# Substitutions in a minibinder against a DUF4318 domain-containing protein

The target is a bacterial DUF4318 domain-containing protein.

Target sequence: MKWLHPSFWVTYDKSTYPTVADAQQAIERYCRENGHTCRFLEDDTVEIDGVPHEIYRGYEPGSRGNYGIKCRKL

Starting minibinder sequence: QRLRRYSRRAIRAARMIRDMLLGRLDRARGRRLSAAELERIAAEIQARVVEEYGEEIVLEALRALRRESPEAYEVQLRYNRRRNPDLARAILQ

Backbone model:
């Protein structure tokens, strides 16, 4: 369990719980800013540079009450 | 396993309820929320679950929520006892 695939948080600057669209927009921005390709497969899945990732939308620990978007390689 | 096996959708919906409540409590920064505030928050969370997952998932999601977050479960149960008593009864089976 400790050796799950790497994950990373994507910037999300709103105080409301992210919608699917909010998460996709944030991930698209992240990919554009960092030179990655992205293709959304399902509401909870995105290919980043051809590698599928799971999308988590929820509470971001350490964020002082903010929500976050996390991508984890499948 | 002591409990039912819940669908993936119900578990996702339950986790969304947990996370939405956590965000609202953390935003309060330790201020005690009144019963009325918690009721409004519970209503907002449940409406959002219906919007995203459909009304039919609610019972299973709320049953699954007991394991995912006992605190969120109690908030949603109290709300449903008042607003949707048949649903609350079904949850408590």
């Amino acid at each position: 369990m400790k050796w799950l695939h790497p994950s990373f948080w994507v910037t999300y600057d709103k105080s409301t719980y992210p919608t699917v669209a909010d998460a996709q927009q944030a991930i698209e921005r992240y990919c554009r800013e960092n030179g990655h390709t992205c293709r959304f497969l399902e509401d909870d899945t995105v290919e980043i540079d051809g590698v599928p990732h799971e999308i988590y939308r929820g509470y971001e620990p350490g964020s002082r009450g903010n929500y976050g978007i996390k991508c984890r390689k499948l | 396993q002591r409990l039912r096996r819940y669908s993936r959708r119900a578990i996702r919906a339950a986790r969304m309820i947990r996370d939405m409540l956590l965000g609202r409590l953390d935003r309060a920064r330790g201020r005690r929320l009144s019963a009325a505030e918690l009721e409004r928050i519970a209503a907002e969370i449940q409406a959002r679950v219906v919007e995203e997952y459909g009304e039919e998932i609610v019972l299973e999601a709320l049953r699954a929520l007991r394991r995912e977050s006992p605190e969120a479960y109690e908030v949603q149960l109290r709300y449903n006892r008042r607003r949707n008593p048949d649903l609350a009864r079904a949850i408590l089976q």

All structures and outcomes here are computed predictions, and none has been checked by experiment.

## G23Y+R29G

For the G23Y+R29G variant, we'd expect binding to be far stronger than the starting design's. The start has no reliable placement on the target, whereas the variant settles into a defined one. Y23, in the binder's first helix, lies against target S15, Y59, N66 and Y67. Binder G29, in the following loop, only grazes target R64.

Replacing glycine with tyrosine adds a broad surface for packing and generally steadies a helix. This makes G23Y the likelier contributor, although the substitutions are not tested separately. The variant becomes the template, the best design so far, on which further substitutions are made.

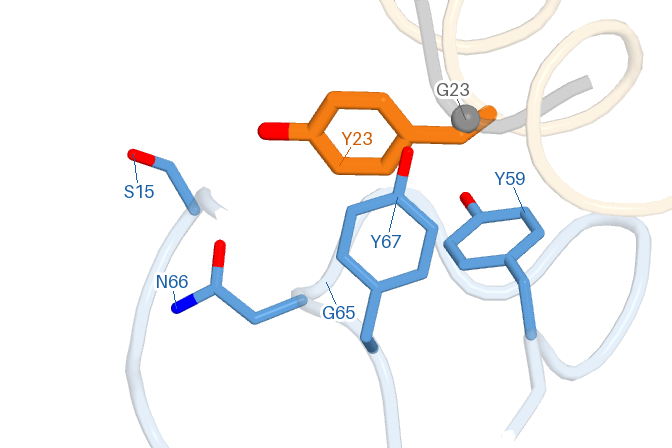
Binder G23Y beside target S15, Y59, G65, N66 and Y67, with the old side chain in gray, the new one in orange and the target's residues in blue. Each close-up shows one of several predicted models, with close polar atoms joined by dashes; the text counts only contacts that most of the models share.

## R18V+R48L

Here is the call for R18V+R48L: predicted binding is down. In the template, binder R18 in helix 1 hydrogen-bonds to target Y56, while binder R48 in helix 2 brushes target Y17, P18 and T19. Neither replacement keeps a stable contact. Valine is short and has no side-chain donor, so the missing hydrogen bond is a plausible cause, but R48L may share the cost. Both arginines stay.

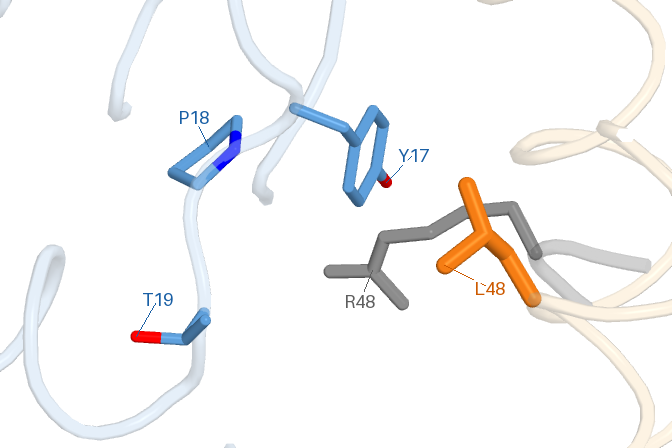
Binder R48L near target Y17, P18 and T19.

## M20S+R27F

The M20S+R27F variant is likely to bind far less avidly than the template, and it has no dependable bound position. Both sites are in binder helix 1, where M20 rests against target Y17 and Y67 and R27 hydrogen-bonds to target N66. Serine offers little of methionine's flexible, nonpolar surface, and phenylalanine cannot replace arginine as a donor. Either loss could matter, and neither substitution is kept.

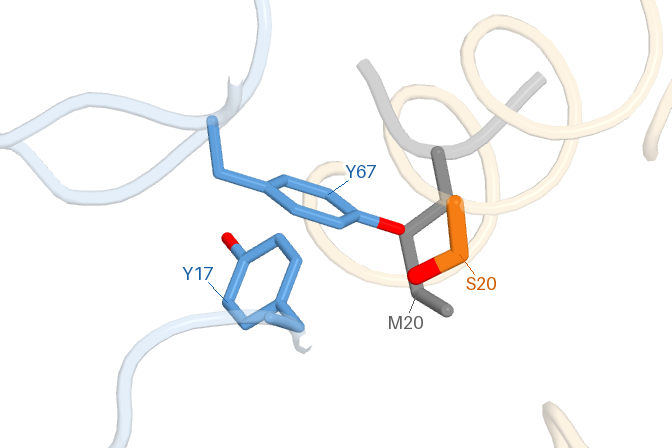
Binder M20S with target Y17 and Y67.

## L22N+V49P

Engagement of the target is predicted to intensify with L22N+V49P. In binder helix 1, L22 touches target P61, and the asparagine that replaces it lies against target Y59 instead. Binder position 49, in helix 2, makes no lasting contact as either valine or proline.

An amide can sit well against a tyrosine ring, and proline may bend helix 2 and shift its neighbors. These are only possibilities, since the contacts do not clearly explain the gain or assign it to one substitution. This variant becomes the template.

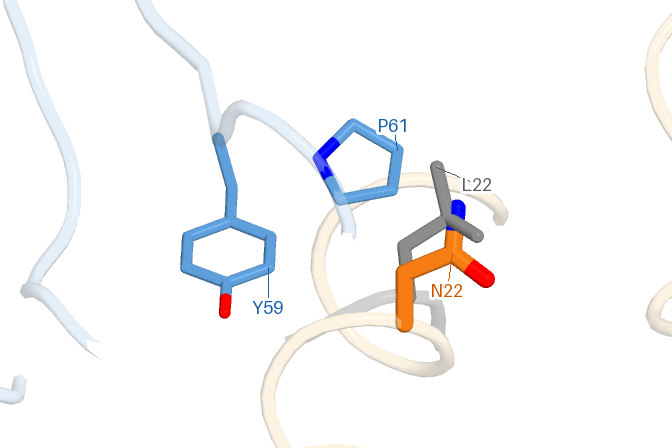
Binder L22N with target Y59 and P61.

## M20D+R48Q

Grafting M20D+R48Q onto the template is expected to loosen its grip greatly, and the variant cannot be placed with confidence. In the current template, binder R48 sits close to target R57, so glutamine might relieve a repulsion between positive charges. Aspartate at binder position 20, however, puts a short, charged group where methionine meets target Y17 and Y67. Lost nonpolar packing could account for this result and for that of M20S+R27F, though neither isolates position 20. The template is unchanged.

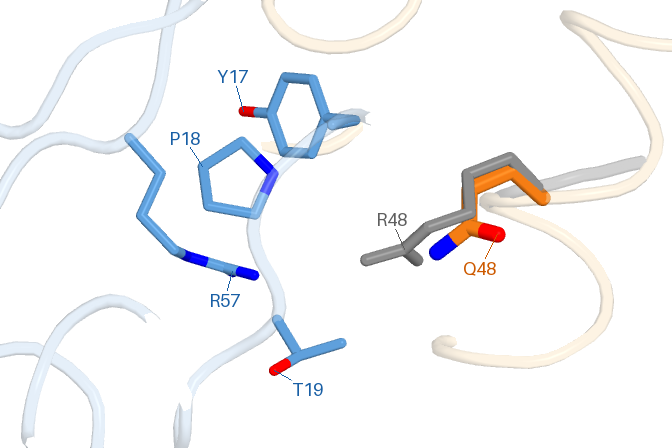
Binder R48Q, laid onto the earlier design's pose, near target Y17, P18, T19 and R57.

## Y23I

Should Y23I be made, predicted recognition of the target will deteriorate sharply. Binder Y23 packs against target S15, Y59, N66 and Y67 and also hydrogen-bonds to N66. Isoleucine still reaches target Y59, N66 and Y67 and adds G65, but it gives up S15 and the hydrogen bond.

The effects spread along the helix. Binder M20 loses target Y67, and binder R27 trades its hydrogen bond to target N66 for one to the backbone of target S15. This single substitution suggests that hydrophobic bulk is insufficient here: a branched side chain with no polar group seems to seat the helix less well. Y23 is retained.

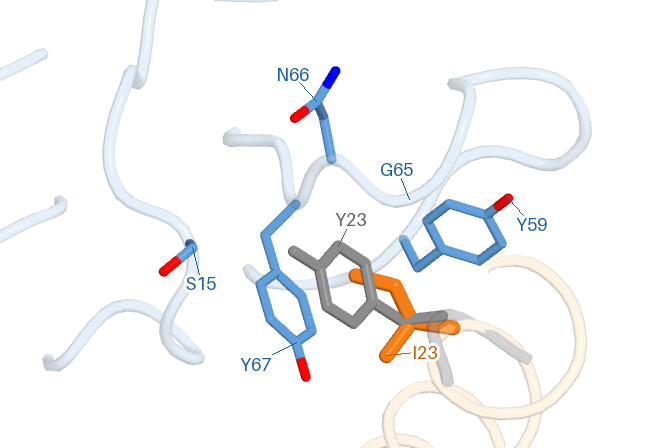
Binder Y23I among target S15, Y59, G65, N66 and Y67.

## N22Q+Y23H

For the N22Q+Y23H variant, we'd expect binding to be weaker than the template's. The longer glutamine at binder position 22 touches target P61 as well as Y59. Binder H23 keeps target Y59 and Y67 but loses S15 and N66, including the hydrogen bond. Binder R27 also loses a hydrogen bond to the backbone of target G65.

Histidine is aromatic and polar, but its smaller ring may not place a bonding group where the target can use it. With N22Q also present, that remains an inference. The pair is set aside.

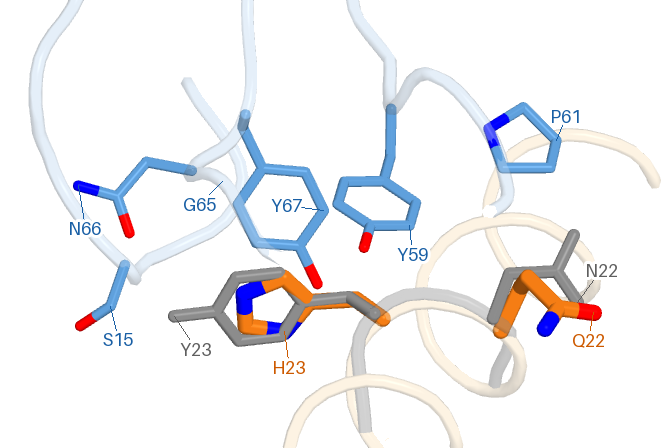
Binder N22Q+Y23H with target S15, Y59, P61, G65, N66 and Y67.

## M16F+R48Q

Here is the call for M16F+R48Q: computed binding is down steeply, with no convincing bound arrangement. Binder M16, a helical turn from M20, leans on target Y17. Phenylalanine is also nonpolar, but its rigid ring may not fit a space to which methionine can adapt. R48Q again removes the binder charge near target R57. Both variants containing it fare badly, so it could be harmful in its own right. Neither substitution goes forward.

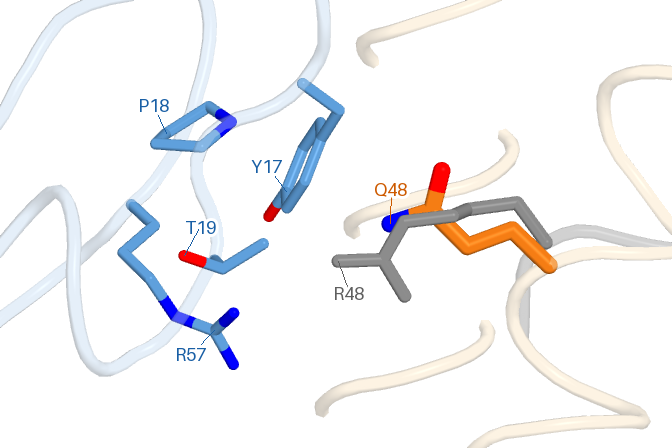
Binder R48Q, superimposed on the earlier design's pose, with target Y17, P18, T19 and R57.

## R48L+E52K

The R48L+E52K variant is likely to bind much less avidly than the template, and its position on the target is unresolved. Both sites lie in binder helix 2 near target R57, with which binder E52 forms a salt bridge. Leucine removes one positive charge from this neighborhood, but lysine introduces another in place of the attracting carboxylate. The broken salt bridge is a reasonable suspect, and the template stands.

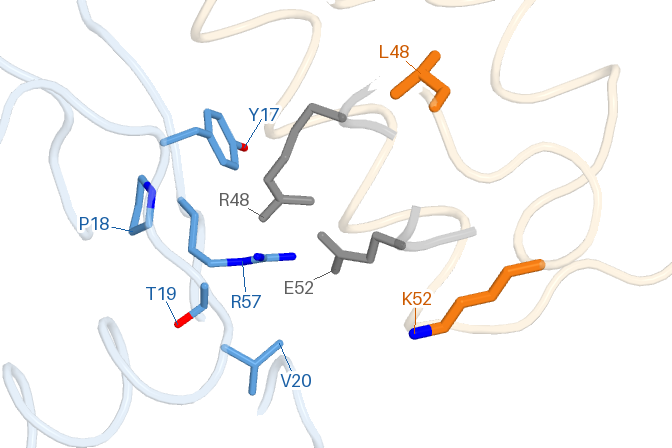
Binder R48L+E52K, laid onto the earlier design's pose, near target Y17, P18, T19, V20 and R57.

## E52K

Engagement of the target is predicted to wane drastically with E52K alone, again without a reliable placement. The charge reversal is therefore sufficient for a large loss without R48L. Binder E52 pairs with target R57, whereas lysine would leave that arginine facing positive charges at both binder positions 48 and 52. We infer that this part of the target favors an acidic partner, and E52 stays.

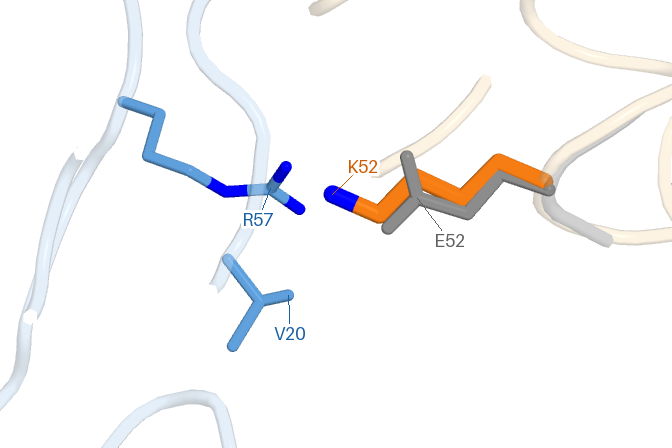
Binder E52K, set on the earlier design's pose, with target V20 and R57.

## M16F+Y23H

Grafting M16F+Y23H onto the template is modelled to loosen its grip severely, leaving no well-defined complex. The pair alters both binder M16, which meets target Y17, and binder Y23, which meets target S15, Y59, N66 and Y67. Histidine still allows a defined complex when paired with N22Q, so the deeper loss here is consistent with a cost from M16F. Because position 22 also differs, the comparison is only suggestive. The template is kept.

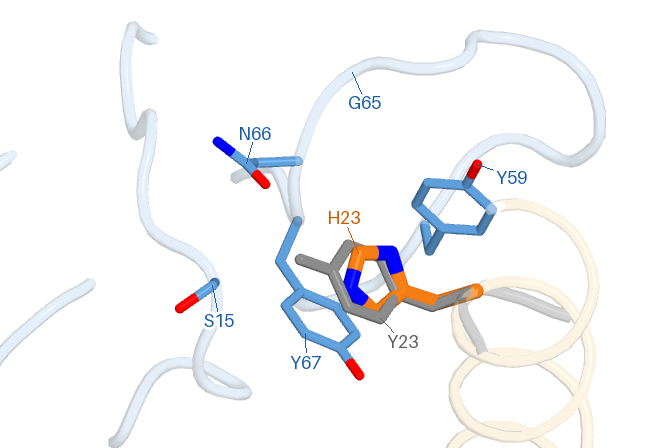
Binder Y23H, laid onto the earlier design's pose, among target S15, Y59, G65, N66 and Y67.

## Y23A+L77I

Should Y23A+L77I be made, recognition of the target is expected to deteriorate greatly, and no trustworthy placement emerges. Alanine's methyl group can reproduce neither binder Y23's broad packing nor its hydrogen bond to target N66. Binder L77, in helix 4, has no persistent contact with the target. Y23A is thus the more probable cause, although L77I could affect the binder's own fold. Both are discarded.

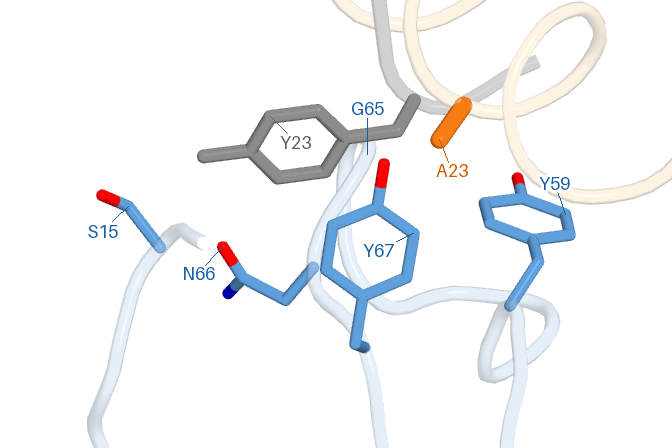
Binder Y23A with target S15, Y59, G65, N66 and Y67.

## D19Q

For the D19Q variant, we'd expect binding to be weaker than the template's. Binder D19, in helix 1, hydrogen-bonds to target Y56 and sits against target G58. The longer, neutral glutamine turns to target Y17, where it both packs and forms a hydrogen bond. These new contacts apparently do not repay the lost ones. A short carboxylate may be better matched to the strand carrying target Y56 and G58, so D19 remains.

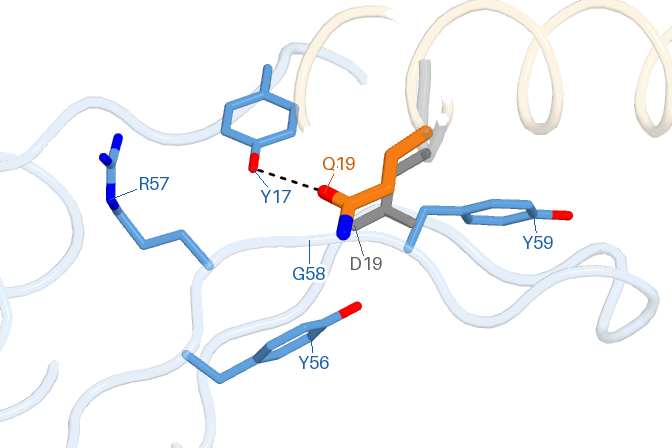
Binder D19Q with target Y17, Y56, R57, G58 and Y59.

## M20E+Y23A

Here is the call for M20E+Y23A: predicted binding is far down, and the binder finds no settled position. Binder M20 and Y23 both contact target Y67, and between them they also cover target S15, Y17, Y59 and N66. Glutamate has roughly methionine's length but brings a charge into this aromatic patch, while alanine removes most of the adjacent packing. Either could be responsible, and the template carries on without them.

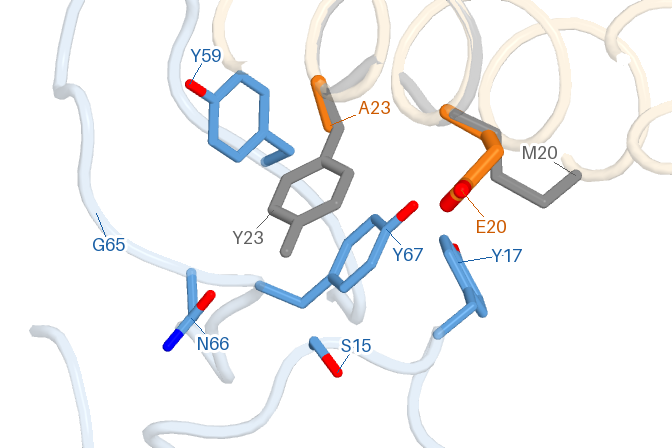
Binder M20E+Y23A, placed on the earlier design's pose, with target S15, Y17, Y59, G65, N66 and Y67.

## N22Q+Y23Q

The N22Q+Y23Q variant is likely to bind about as well as the template. Binder Q22 again touches target Y59 and P61. Binder Q23 gives up target S15 and N66, but it packs against target Y59, G65 and Y67 and hydrogen-bonds to Y67 and the backbone of G65. Elsewhere, binder R27 gains packing with target G65 and loses its hydrogen bond to target N66. Binder R12 loses packing with target D44, as does binder D19 with target G58.

This variant differs from N22Q+Y23H only at position 23, so glutamine outperforms histidine in this setting. A ring is evidently not essential. What tyrosine and glutamine share, and isoleucine and histidine lack here, is packing combined with hydrogen bonding to the target's G65–Y67 loop. With no clear gain, the template keeps N22 and Y23.

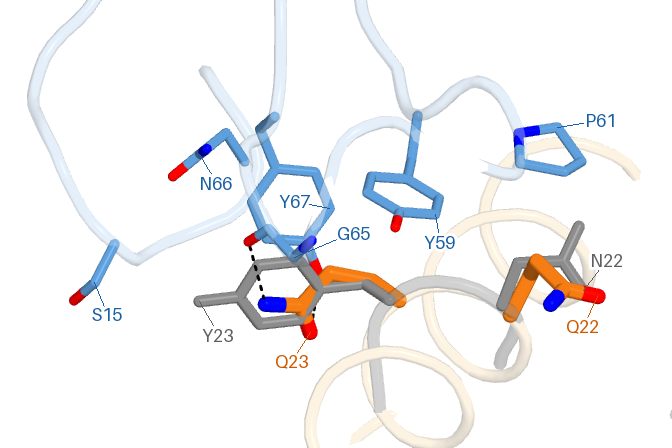
Binder N22Q+Y23Q with target S15, Y59, P61, G65, N66 and Y67.

## R15W

Engagement of the target is predicted to intensify with R15W. Binder R15, in helix 1, makes no sustained contact, whereas tryptophan lies against target Y56. Nearby, binder R12 gains a hydrogen bond to the backbone of target I55. The broad indole ring probably supplies aromatic packing that helps hold this end of the helix against the target's strand. The substitution is carried forward.

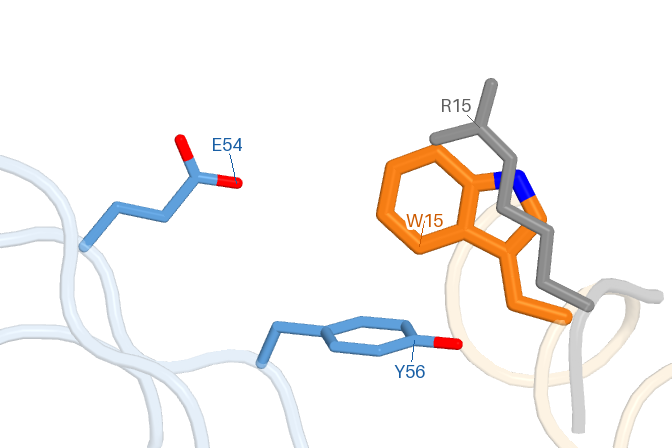
Binder R15W with target E54 and Y56.

## The resulting design and what the target favors

The best design overall carries R15W+L22N+G23Y+R29G+V49P. It has a confidently modelled interface and is predicted to bind far better than the start.

Final sequence: QRLRRYSRRAIRAAWMIRDMLNYRLDRAGGRRLSAAELERIAAEIQARPVEEYGEEIVLEALRALRRESPEAYEVQLRYNRRRNPDLARAILQ

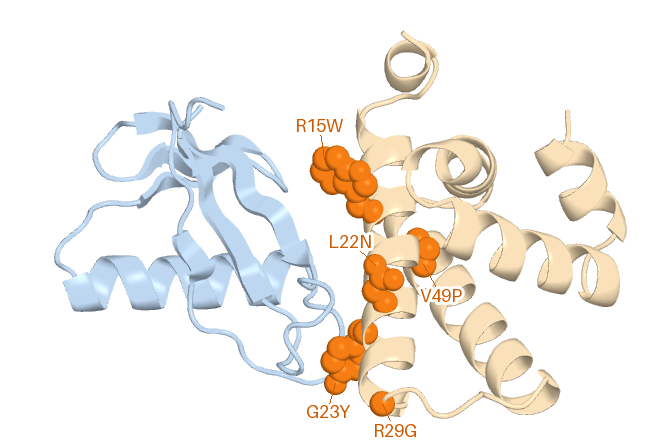
The whole final complex, with the target in pale blue, the binder in pale orange and side chains that differ from the start as orange spheres.

The predictions favor a binder whose first helix covers the target's tyrosines. Tryptophan suits binder position 15, against target Y56. Flexible, nonpolar methionines suit binder positions 16 and 20, both against target Y17 and the latter also against Y67. Binder position 23 needs both packing and hydrogen bonding at the target's G65–Y67 loop, supplied by tyrosine or, alongside Q22, by glutamine. A small amide at binder position 22 fits beside target Y59 and P61.

Polar contacts surround this packing. Single substitutions support aspartate at binder position 19, bonding to target Y56, and glutamate at binder position 52, pairing with target R57. In the final model, binder R12 forms salt bridges with target D44 and E54 and bonds to the backbone of target I55. Binder D26 bonds to target Y59 and the backbone of G62, binder R27 to target N66, and binder Y53 to target R57.

The predictions argue most directly against lysine at binder position 52, isoleucine at 23 and glutamine at 19. Evidence from paired substitutions also discourages alanine or histidine at 23, serine or an acid at 20, and phenylalanine at 16 or 27. Removing binder R18 or R48 brings no benefit in any pairing tried, despite the like charge that R48 faces on the target.